The target is an RNase H type-1 domain-containing protein from Hibiscus syriacus, possibly one domain of it: MEASAPRLVYSNTDGAVHKISSNGSVGGLIRNMNGDWIIGFNKPVGISTPLQAELWGILEGLHLALSHNFERLQWQTDSAEALNLVSSPMTNCSPIALVRSIANLISKQWKIEFILIRREANVAADFLAKTTADTNERAQTYIVTPQEIIPLLQRDLYGPAFLRI

The starting design is a 76-residue minibinder: SVEELRREFERARHDPDALRALLAKYAEDEPIPEETIRALKEFLKGSEDDEEAARLENAIEVYQQMRQAYREAARQ

Modelled complex:
Amino acid sequence: MEASAPRLVYSNTDGAVHKISSNGSVGGLIRNMNGDWIIGFNKPVGISTPLQAELWGILEGLHLALSHNFERLQWQTDSAEALNLVSSPMTNCSPIALVRSIANLISKQWKIEFILIRREANVAADFLAKTTADTNERAQTYIVTPQEIIPLLQRDLYGPAFLRI
Amino acid sequence: SVEELRREFERARHDPDALRALLAKYAEDEPIPEETIRALKEFLKGSEDDEEAARLENAIEVYQQMRQAYREAARQ
């Protein structure tokens, strides 16, 4: 019986906004404790501010994680503002619709810890967000690590202190 | 009016280029009154379709950022 430490997975998400068009897109990935790729995604999310894109990335990542029945996640974001919004008490009463949607998903039967990380440790998620899906409006999922992500993921994995310690 | 504006945004929300052009027109040429913006935001707070409301909130916030940029430029 595993009484005190259910299996933990790590989620990284990021949002990007095109400077000229204001079109937002999001991307993210989930890895196991050994750093092995489980799944990734990217998706266009329409006209957004940078904060809105970050929140959309968290929302879409949560939908993906829920569909995979993970029970315990550490959620890594490089946006302090998004982290503050989703971690505050009263999120289900927030005036921001995205925050209310996120609060509803967080309240499901799992445990999520949100952690702020540096942009330099979130490069794989950033790449996915900026490499918008070429297909229409649906999320693209990646059950095999995209070739371009492999070196970025290595840098994210071996840059963060928790992987070296 | 609030209703006319809401319908205009809804007609354009599935065409990003049309929506961007609409927001830019209002941000540059015909600023939306603040009370109209507040009324639309209050309507969206009560929405049961949070993701649809979020898309309209996205457009409003992008508009306000465009307005802020124009106001900042005007101070110079």

The site on the target combines a strand running from Lys43 to Ile47, helical residues including Gln52, Trp56, Ala97 and Leu98, and loops carrying Ile20, Ser48 and Thr49. The binder meets it mainly with helix 4, while helix 2 lies against target Ile47. All structures and binding effects here are computed rather than measured, and may be mistaken.

## Trial 1: positions 58 and 61

Are the binder mutations p.Asn58Ser and p.Glu61Gln together expected to increase affinity?

Prediction: No; a decrease is expected.

In the reference, meaning the best design so far, binder Asn58 hydrogen-bonds to target Ser48, Gln52 and the Ile47 backbone, while binder Glu61 rests against that same glutamine. Shorter serine may fail to sustain this network in the starting arrangement, but the variant cannot be placed reliably on the target, so its contacts are unknown.

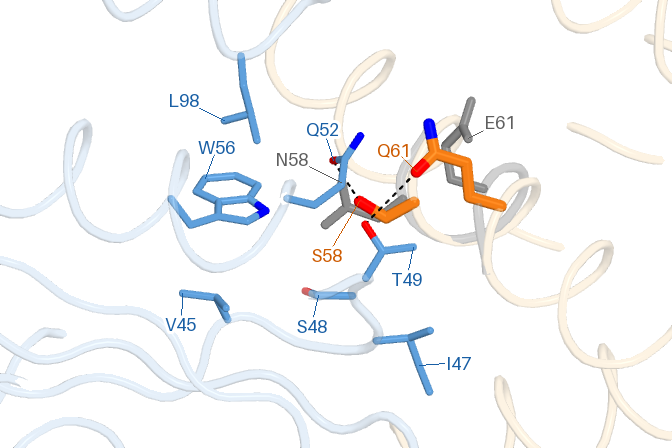
Mutations p.Asn58Ser and p.Glu61Gln, with old side chains in gray, new ones in orange, and target residues including Ile47, Ser48 and Gln52 in blue. Here and below, any dashes link polar atoms that lie close in one sampled model; the discussion ignores those that don't recur across predictions.

## Trial 2: positions 54 and 57

Which binds more tightly, the variant with p.Ala54Phe and p.Glu57Lys or the reference?

Prediction: The reference does, by a wide margin.

Binder Ala54 nestles against target Trp56 and Leu98, and binder Glu57 hydrogen-bonds to the backbone of target Ala97. The variant's position is uncertain. A phenyl ring may be too large for alanine's space, and lysine's side chain cannot accept a hydrogen bond, so either mutation could be responsible.

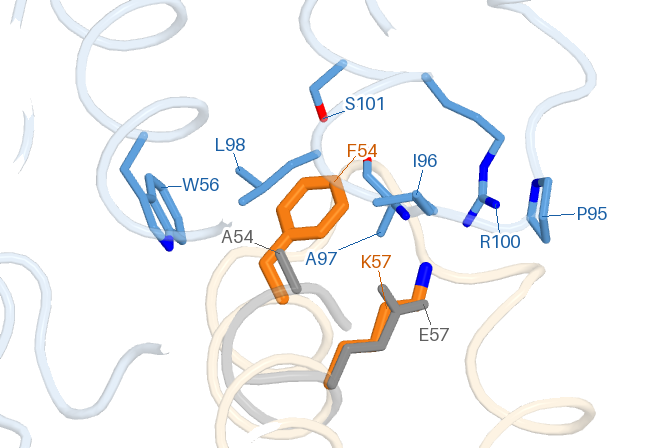
Mutations p.Ala54Phe and p.Glu57Lys, overlaid on the reference pose near target Trp56, Ala97 and Leu98.

## Trial 3: positions 58 and 61

What verdict describes the binding consequence of p.Asn58Ala with p.Glu61Gln?

Prediction: Decline.

Alanine removes the binder amide that reaches target Ile47, Ser48 and Gln52, while glutamine removes a charge beside target Gln52. The lost hydrogen bonds are a plausible cause, though no dependable model of the complex emerges to confirm it.

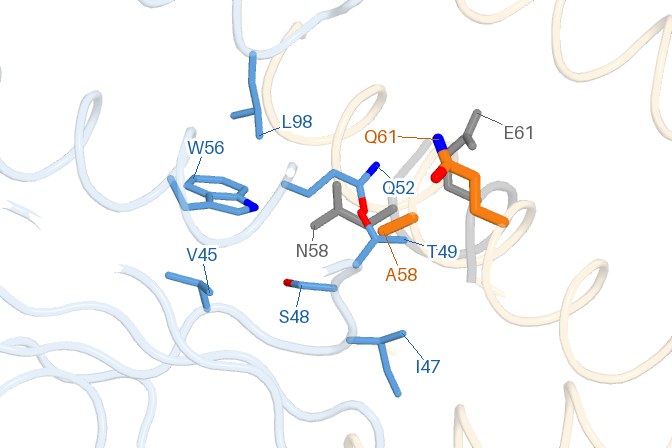
Mutations p.Asn58Ala and p.Glu61Gln beside target Ile47, Ser48 and Gln52.

## Trial 4: positions 19 and 61

How does a binder with p.Leu19Asp and p.Glu61Leu compare with the reference?

Prediction: It probably underperforms the reference severely.

Binder Leu19, on helix 2, makes a hydrophobic contact with target Ile47, and binder Glu61 meets polar target Gln52. The mutations put a charge by the nonpolar partner and a hydrocarbon by the polar one. Either mismatch may explain why the variant finds no convincing placement.

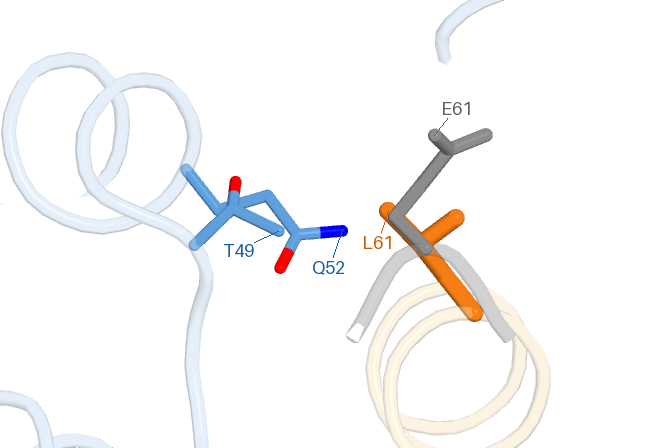
Mutation p.Glu61Leu beside target Thr49 and Gln52.

## Trial 5: positions 50 and 57

Do p.Asp50Val and p.Glu57Leu leave affinity intact?

Prediction: No, affinity drops sharply.

Binder Asp50 forms a salt bridge with target Arg100, and binder Glu57 bonds to the backbone of target Ala97. Neither hydrophobic side chain can make such interactions, which may account for the loss. The new contacts cannot be modelled with confidence.

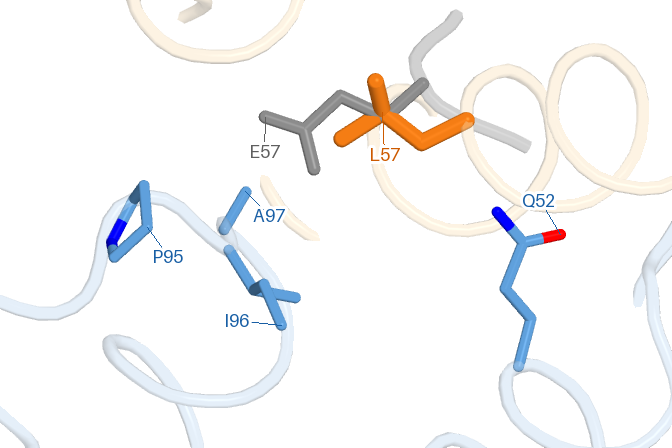
Mutation p.Glu57Leu, overlaid on the reference pose near target Gln52, Ile96 and Ala97.

## Trial 6: positions 54 and 55

Are p.Ala54Thr and p.Arg55Ser expected to increase affinity?

Prediction: No; a large decrease is expected.

Binder Ala54 and Arg55 both lie against target Trp56, and the arginine also hydrogen-bonds to the backbone of target Val45. Branched threonine may crowd the aromatic ring, while small, polar serine may leave it uncovered. The variant has no reliable pose, and the two effects cannot be separated.

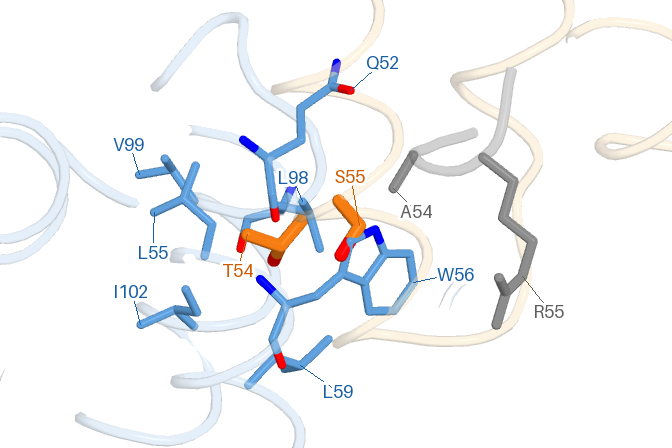
Mutations p.Ala54Thr and p.Arg55Ser, overlaid on the reference pose near target Trp56 and Leu98.

## Trial 7: position 55

Which binds more tightly, the p.Arg55Ile variant or the reference?

Prediction: The variant, by a wide margin. It becomes the reference.

Binder Arg55 holds a positive charge close to target Lys43. Isoleucine keeps the contact with target Trp56, and probably helps by offering a hydrophobic surface without that repulsion.

The binder also shifts. Its Arg20 leaves target Ile20 and Ser21 and takes over the hydrogen bond to the target Val45 backbone, while its Leu19 parts from target Ile47. Binder Arg20 now sits near target Lys43 itself, so charge relief is unlikely to be the whole explanation.

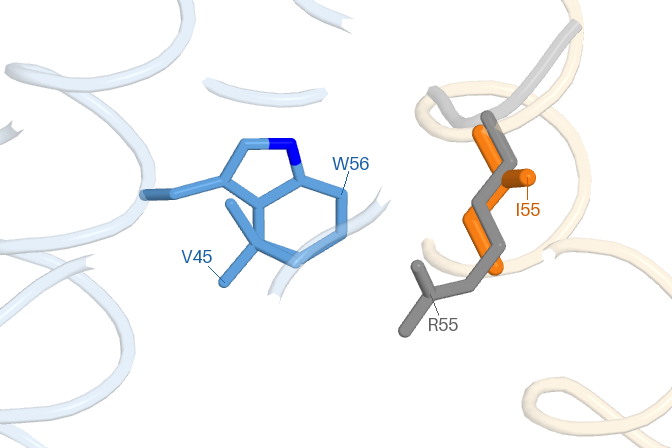
Mutation p.Arg55Ile beside target Val45 and Trp56.

## Trial 8: position 61

What is the binding consequence of p.Glu61Gln?

Prediction: None. The reference keeps Glu61.

In the shifted pose, binder Glu61 touches target Thr49 and hydrogen-bonds to target Gln52. Glutamine has nearly the same shape and does both, suggesting that the negative charge is dispensable here.

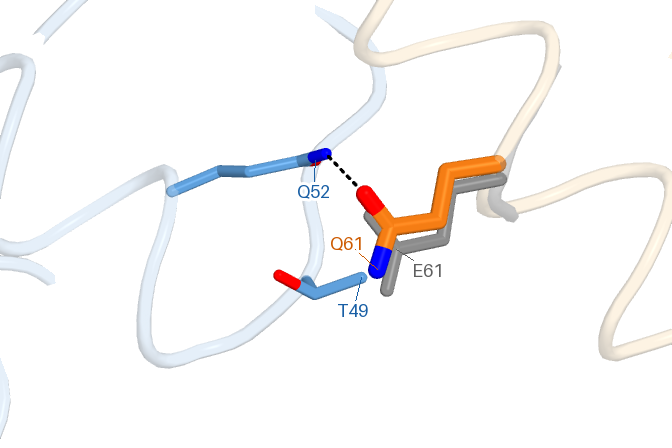
Mutation p.Glu61Gln beside target Thr49 and Gln52.

## Trial 9: positions 42 and 58

How does the binder fare with p.Glu42Arg and p.Asn58Ser?

Prediction: It probably outperforms the reference. Both mutations are carried forward.

Since the shift, binder Asn58 bonds only to target Gln52; serine bonds to target Trp56 instead. Binder Glu57 settles against target Ile96 and Ala97 and gains a hydrogen bond to the target Leu98 backbone, although binder Glu61 loses its bond to target Gln52.

Binder position 42, on helix 3, makes no lasting target contact in either form, so serine is the likelier contributor, though it is not tested alone. The contrast with trial 1 suggests that its value depends on the pose and the accompanying residues.

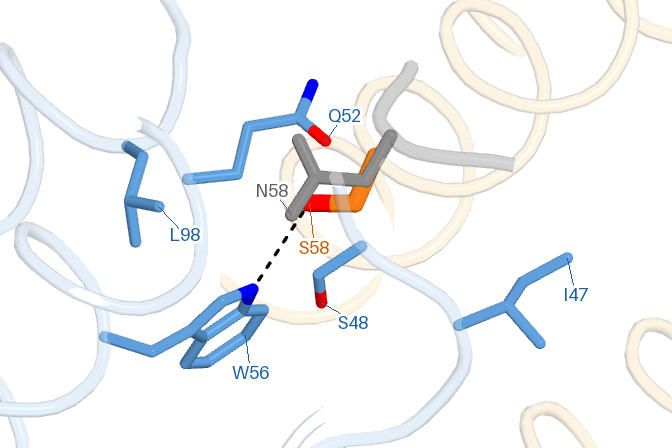
Mutation p.Asn58Ser among target Gln52, Trp56 and Leu98.

## Trial 10: positions 24 and 55

Does affinity remain intact with p.Ala24Leu and p.Ile55Thr?

Prediction: No, it falls steeply.

Binder Ala24 only grazes target Asn23 and Ile47, whereas binder Ile55 presses on target Trp56. Threonine offers that ring less hydrophobic surface, and leucine may be too bulky on helix 2. Both explanations are tentative, since the variant's placement is unresolved.

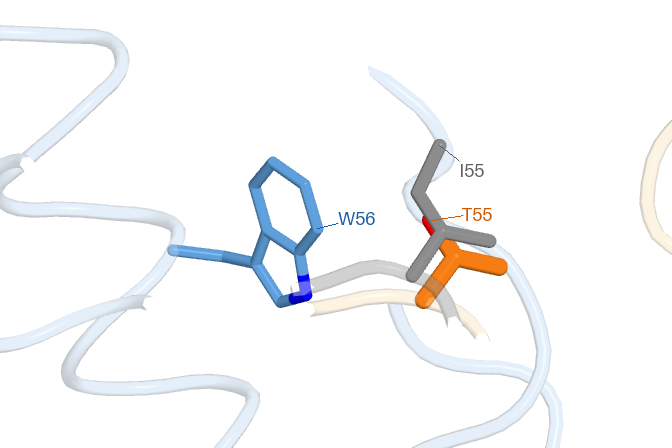
Mutation p.Ile55Thr beside target Trp56.

## Trial 11: positions 50 and 61

Should we expect p.Asp50Lys and p.Glu61Pro to increase affinity?

Prediction: No; a large decrease is expected.

Binder Asp50 now merely brushes target Ser101, while binder Glu61 lies against target Thr49 and Gln52. Proline lacks the backbone amide hydrogen that a helix relies on and may distort helix 4. No trustworthy pose emerges, and the charge reversal could also contribute.

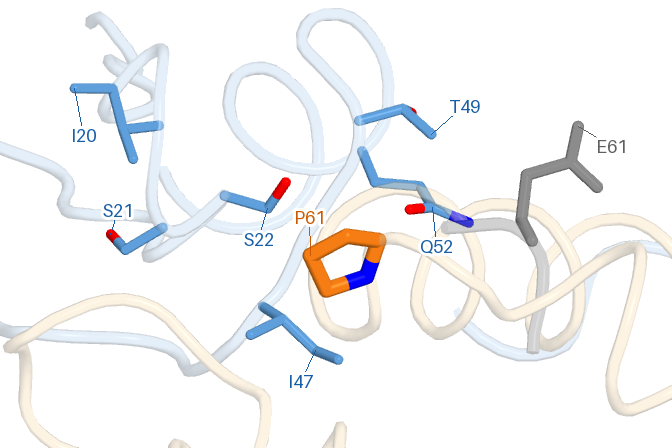
Mutation p.Glu61Pro, overlaid on the reference pose near target Ile47, Thr49 and Gln52.

## Trial 12: positions 53 and 63

Which holds the target more tightly, the variant with p.Ala53Gln and p.Tyr63Phe or the reference?

Prediction: Neither; they look equivalent. The reference stays.

Binder Ala53 scarcely reaches target Ala97, but glutamine extends to hydrogen-bond with target Arg100. Meanwhile, phenylalanine gives up most of binder Tyr63's contact with target Ile47, and binder Glu57 loses its bond to the target Leu98 backbone. The gain and losses may cancel.

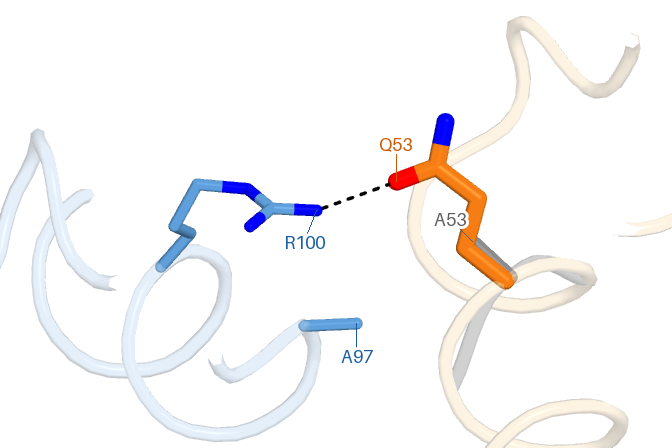
Mutation p.Ala53Gln beside target Ala97 and Arg100.

## Trial 13: positions 57 and 58

What verdict sums up the effect of p.Glu57Phe with p.Ser58Asp on binding?

Prediction: Decline. It is a large one.

Binder Glu57 hydrogen-bonds to the target backbone at Ala97 and Leu98, which a phenyl ring cannot do. Aspartate replaces binder Ser58 beside target Trp56, where burying a charge may be costly. The complex is too uncertain to show which matters more.

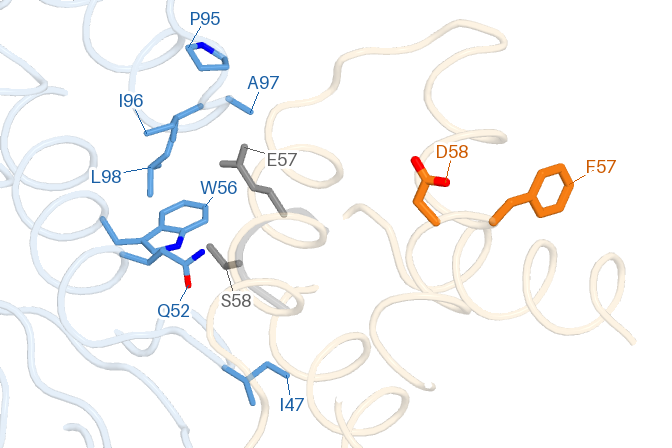
Mutations p.Ser58Asp and p.Glu57Phe, overlaid on the reference pose near target Trp56, Ala97 and Leu98.

## Trial 14: position 58

How does the p.Ser58Ile variant measure up to the reference?

Prediction: It probably falls far short.

Isoleucine touches target Ser48, Gln52, Trp56 and Leu98, and binder Glu61 regains its bond to target Gln52. However, serine's hydrogen bond to target Trp56 disappears, and binder Glu57 loses its packing against target Ile96 and Ala97. The larger side chain may prop the surfaces apart: touching more residues need not mean fitting better.

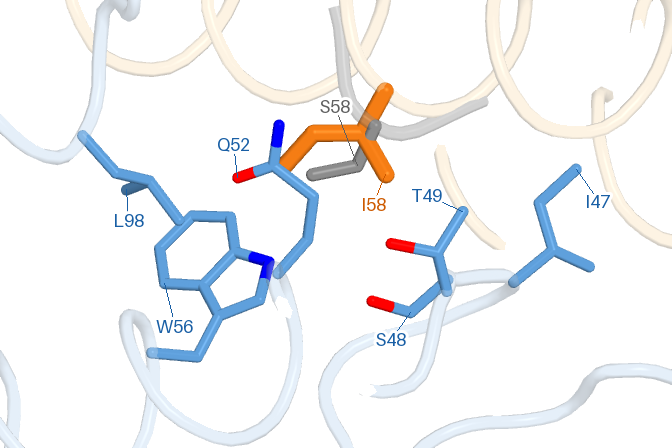
Mutation p.Ser58Ile among target Ser48, Gln52, Trp56 and Leu98.

## Trial 15: positions 24 and 61

Do p.Ala24Val and p.Glu61Gln preserve affinity?

Prediction: No, affinity drops.

Valine makes fuller contact with target Ile47 than alanine does, glutamine adds a hydrogen bond to target Gln52, and binder Ala54 reaches target Ala97. Yet binder Tyr63 loses its contact with target Ile47, and binder Glu57 its bond to target Leu98. Because p.Glu61Gln is neutral in trial 8, valine is the likelier cause, although that comparison uses an earlier reference.

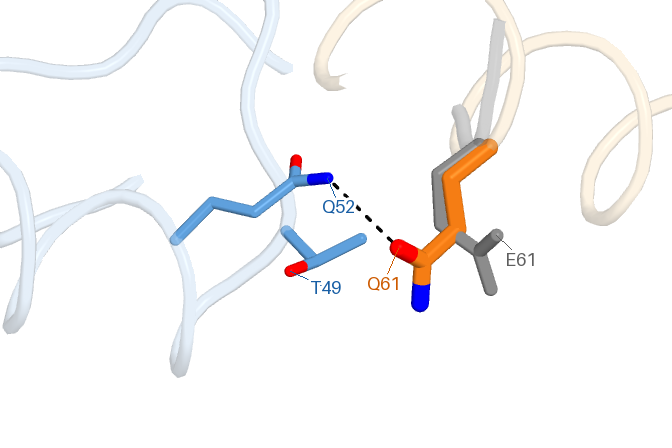
Mutation p.Glu61Gln next to target Thr49 and Gln52.

## Trial 16: positions 63 and 66

Are p.Tyr63Leu and p.Met66Lys expected to increase affinity?

Prediction: Yes, an increase is expected. Both mutations enter the reference.

Binder Met66 has no persistent target contact, whereas lysine donates a hydrogen bond to the backbone of target Ile20. Leucine only skims target Ile47, where tyrosine rests against it, and binder Ala27 also loses contact with that residue. The new bond may outweigh the lost packing, but neither mutation is tested alone.

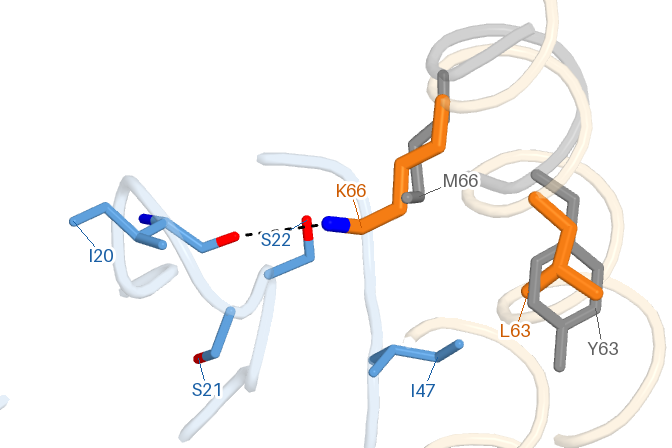
Mutations p.Met66Lys and p.Tyr63Leu near target Ile20, Ser21 and Ile47.

## Trial 17: position 51

Which binds more tightly, the p.Glu51Asp variant or the reference?

Prediction: Neither; they look equivalent. The reference keeps Glu51.

Binder Glu51 lies near the like charge of target Glu60. Shorter aspartate avoids that pairing and lightly touches target Ser101. The lack of benefit suggests that the repulsion costs little.

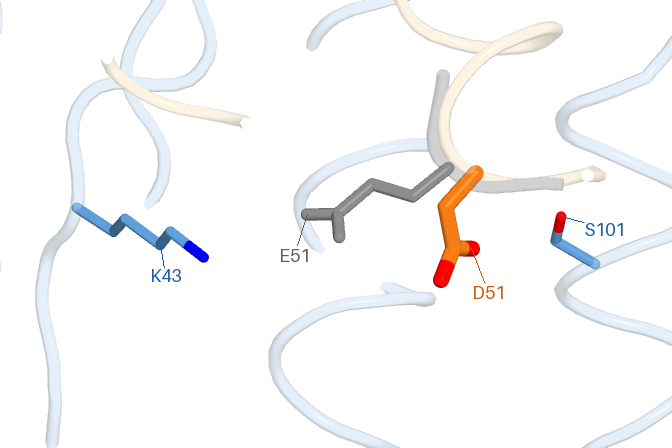
Mutation p.Glu51Asp with target Lys43 and Ser101.

## What the target wants

The best design, predicted to bind far better than the start, carries p.Glu42Arg, p.Arg55Ile, p.Asn58Ser, p.Tyr63Leu and p.Met66Lys: SVEELRREFERARHDPDALRALLAKYAEDEPIPEETIRALKRFLKGSEDDEEAAILESAIEVLQQKRQAYREAARQ

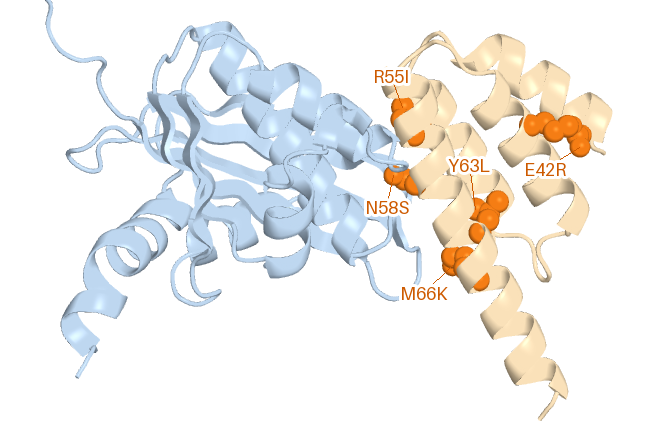
The whole final complex, with the target in pale blue, the binder in pale orange, and side chains that differ from the start as orange spheres.

The predictions favor a binder whose helix 4 fits closely around target Trp56, with small Ala54, hydrophobic Ile55 and small, hydrogen-bonding Ser58. Of these, isoleucine is the only one shown to bring a predicted gain by itself. Binder Glu57 engages the target backbone at Ala97 and Leu98, and every replacement fares far worse, though always alongside another mutation.

Around this core, binder Ala59 and Val62 provide nonpolar cover for target Ile47, while the long hydrogen-bond donors Arg20 and Lys66 reach the target backbone at Val45 and Ile20, respectively. Binder position 61 appears to accept glutamate or glutamine, and position 51 either acidic residue.

The predictions most directly discourage hydrophobic bulk at binder position 58. Paired mutations also caution against enlarging positions 24 and 54, placing small polar residues at 55, introducing a negative charge at 58, and putting proline within helix 4. They favor new contacts that leave the fit around target Trp56, Ala97 and Leu98 undisturbed.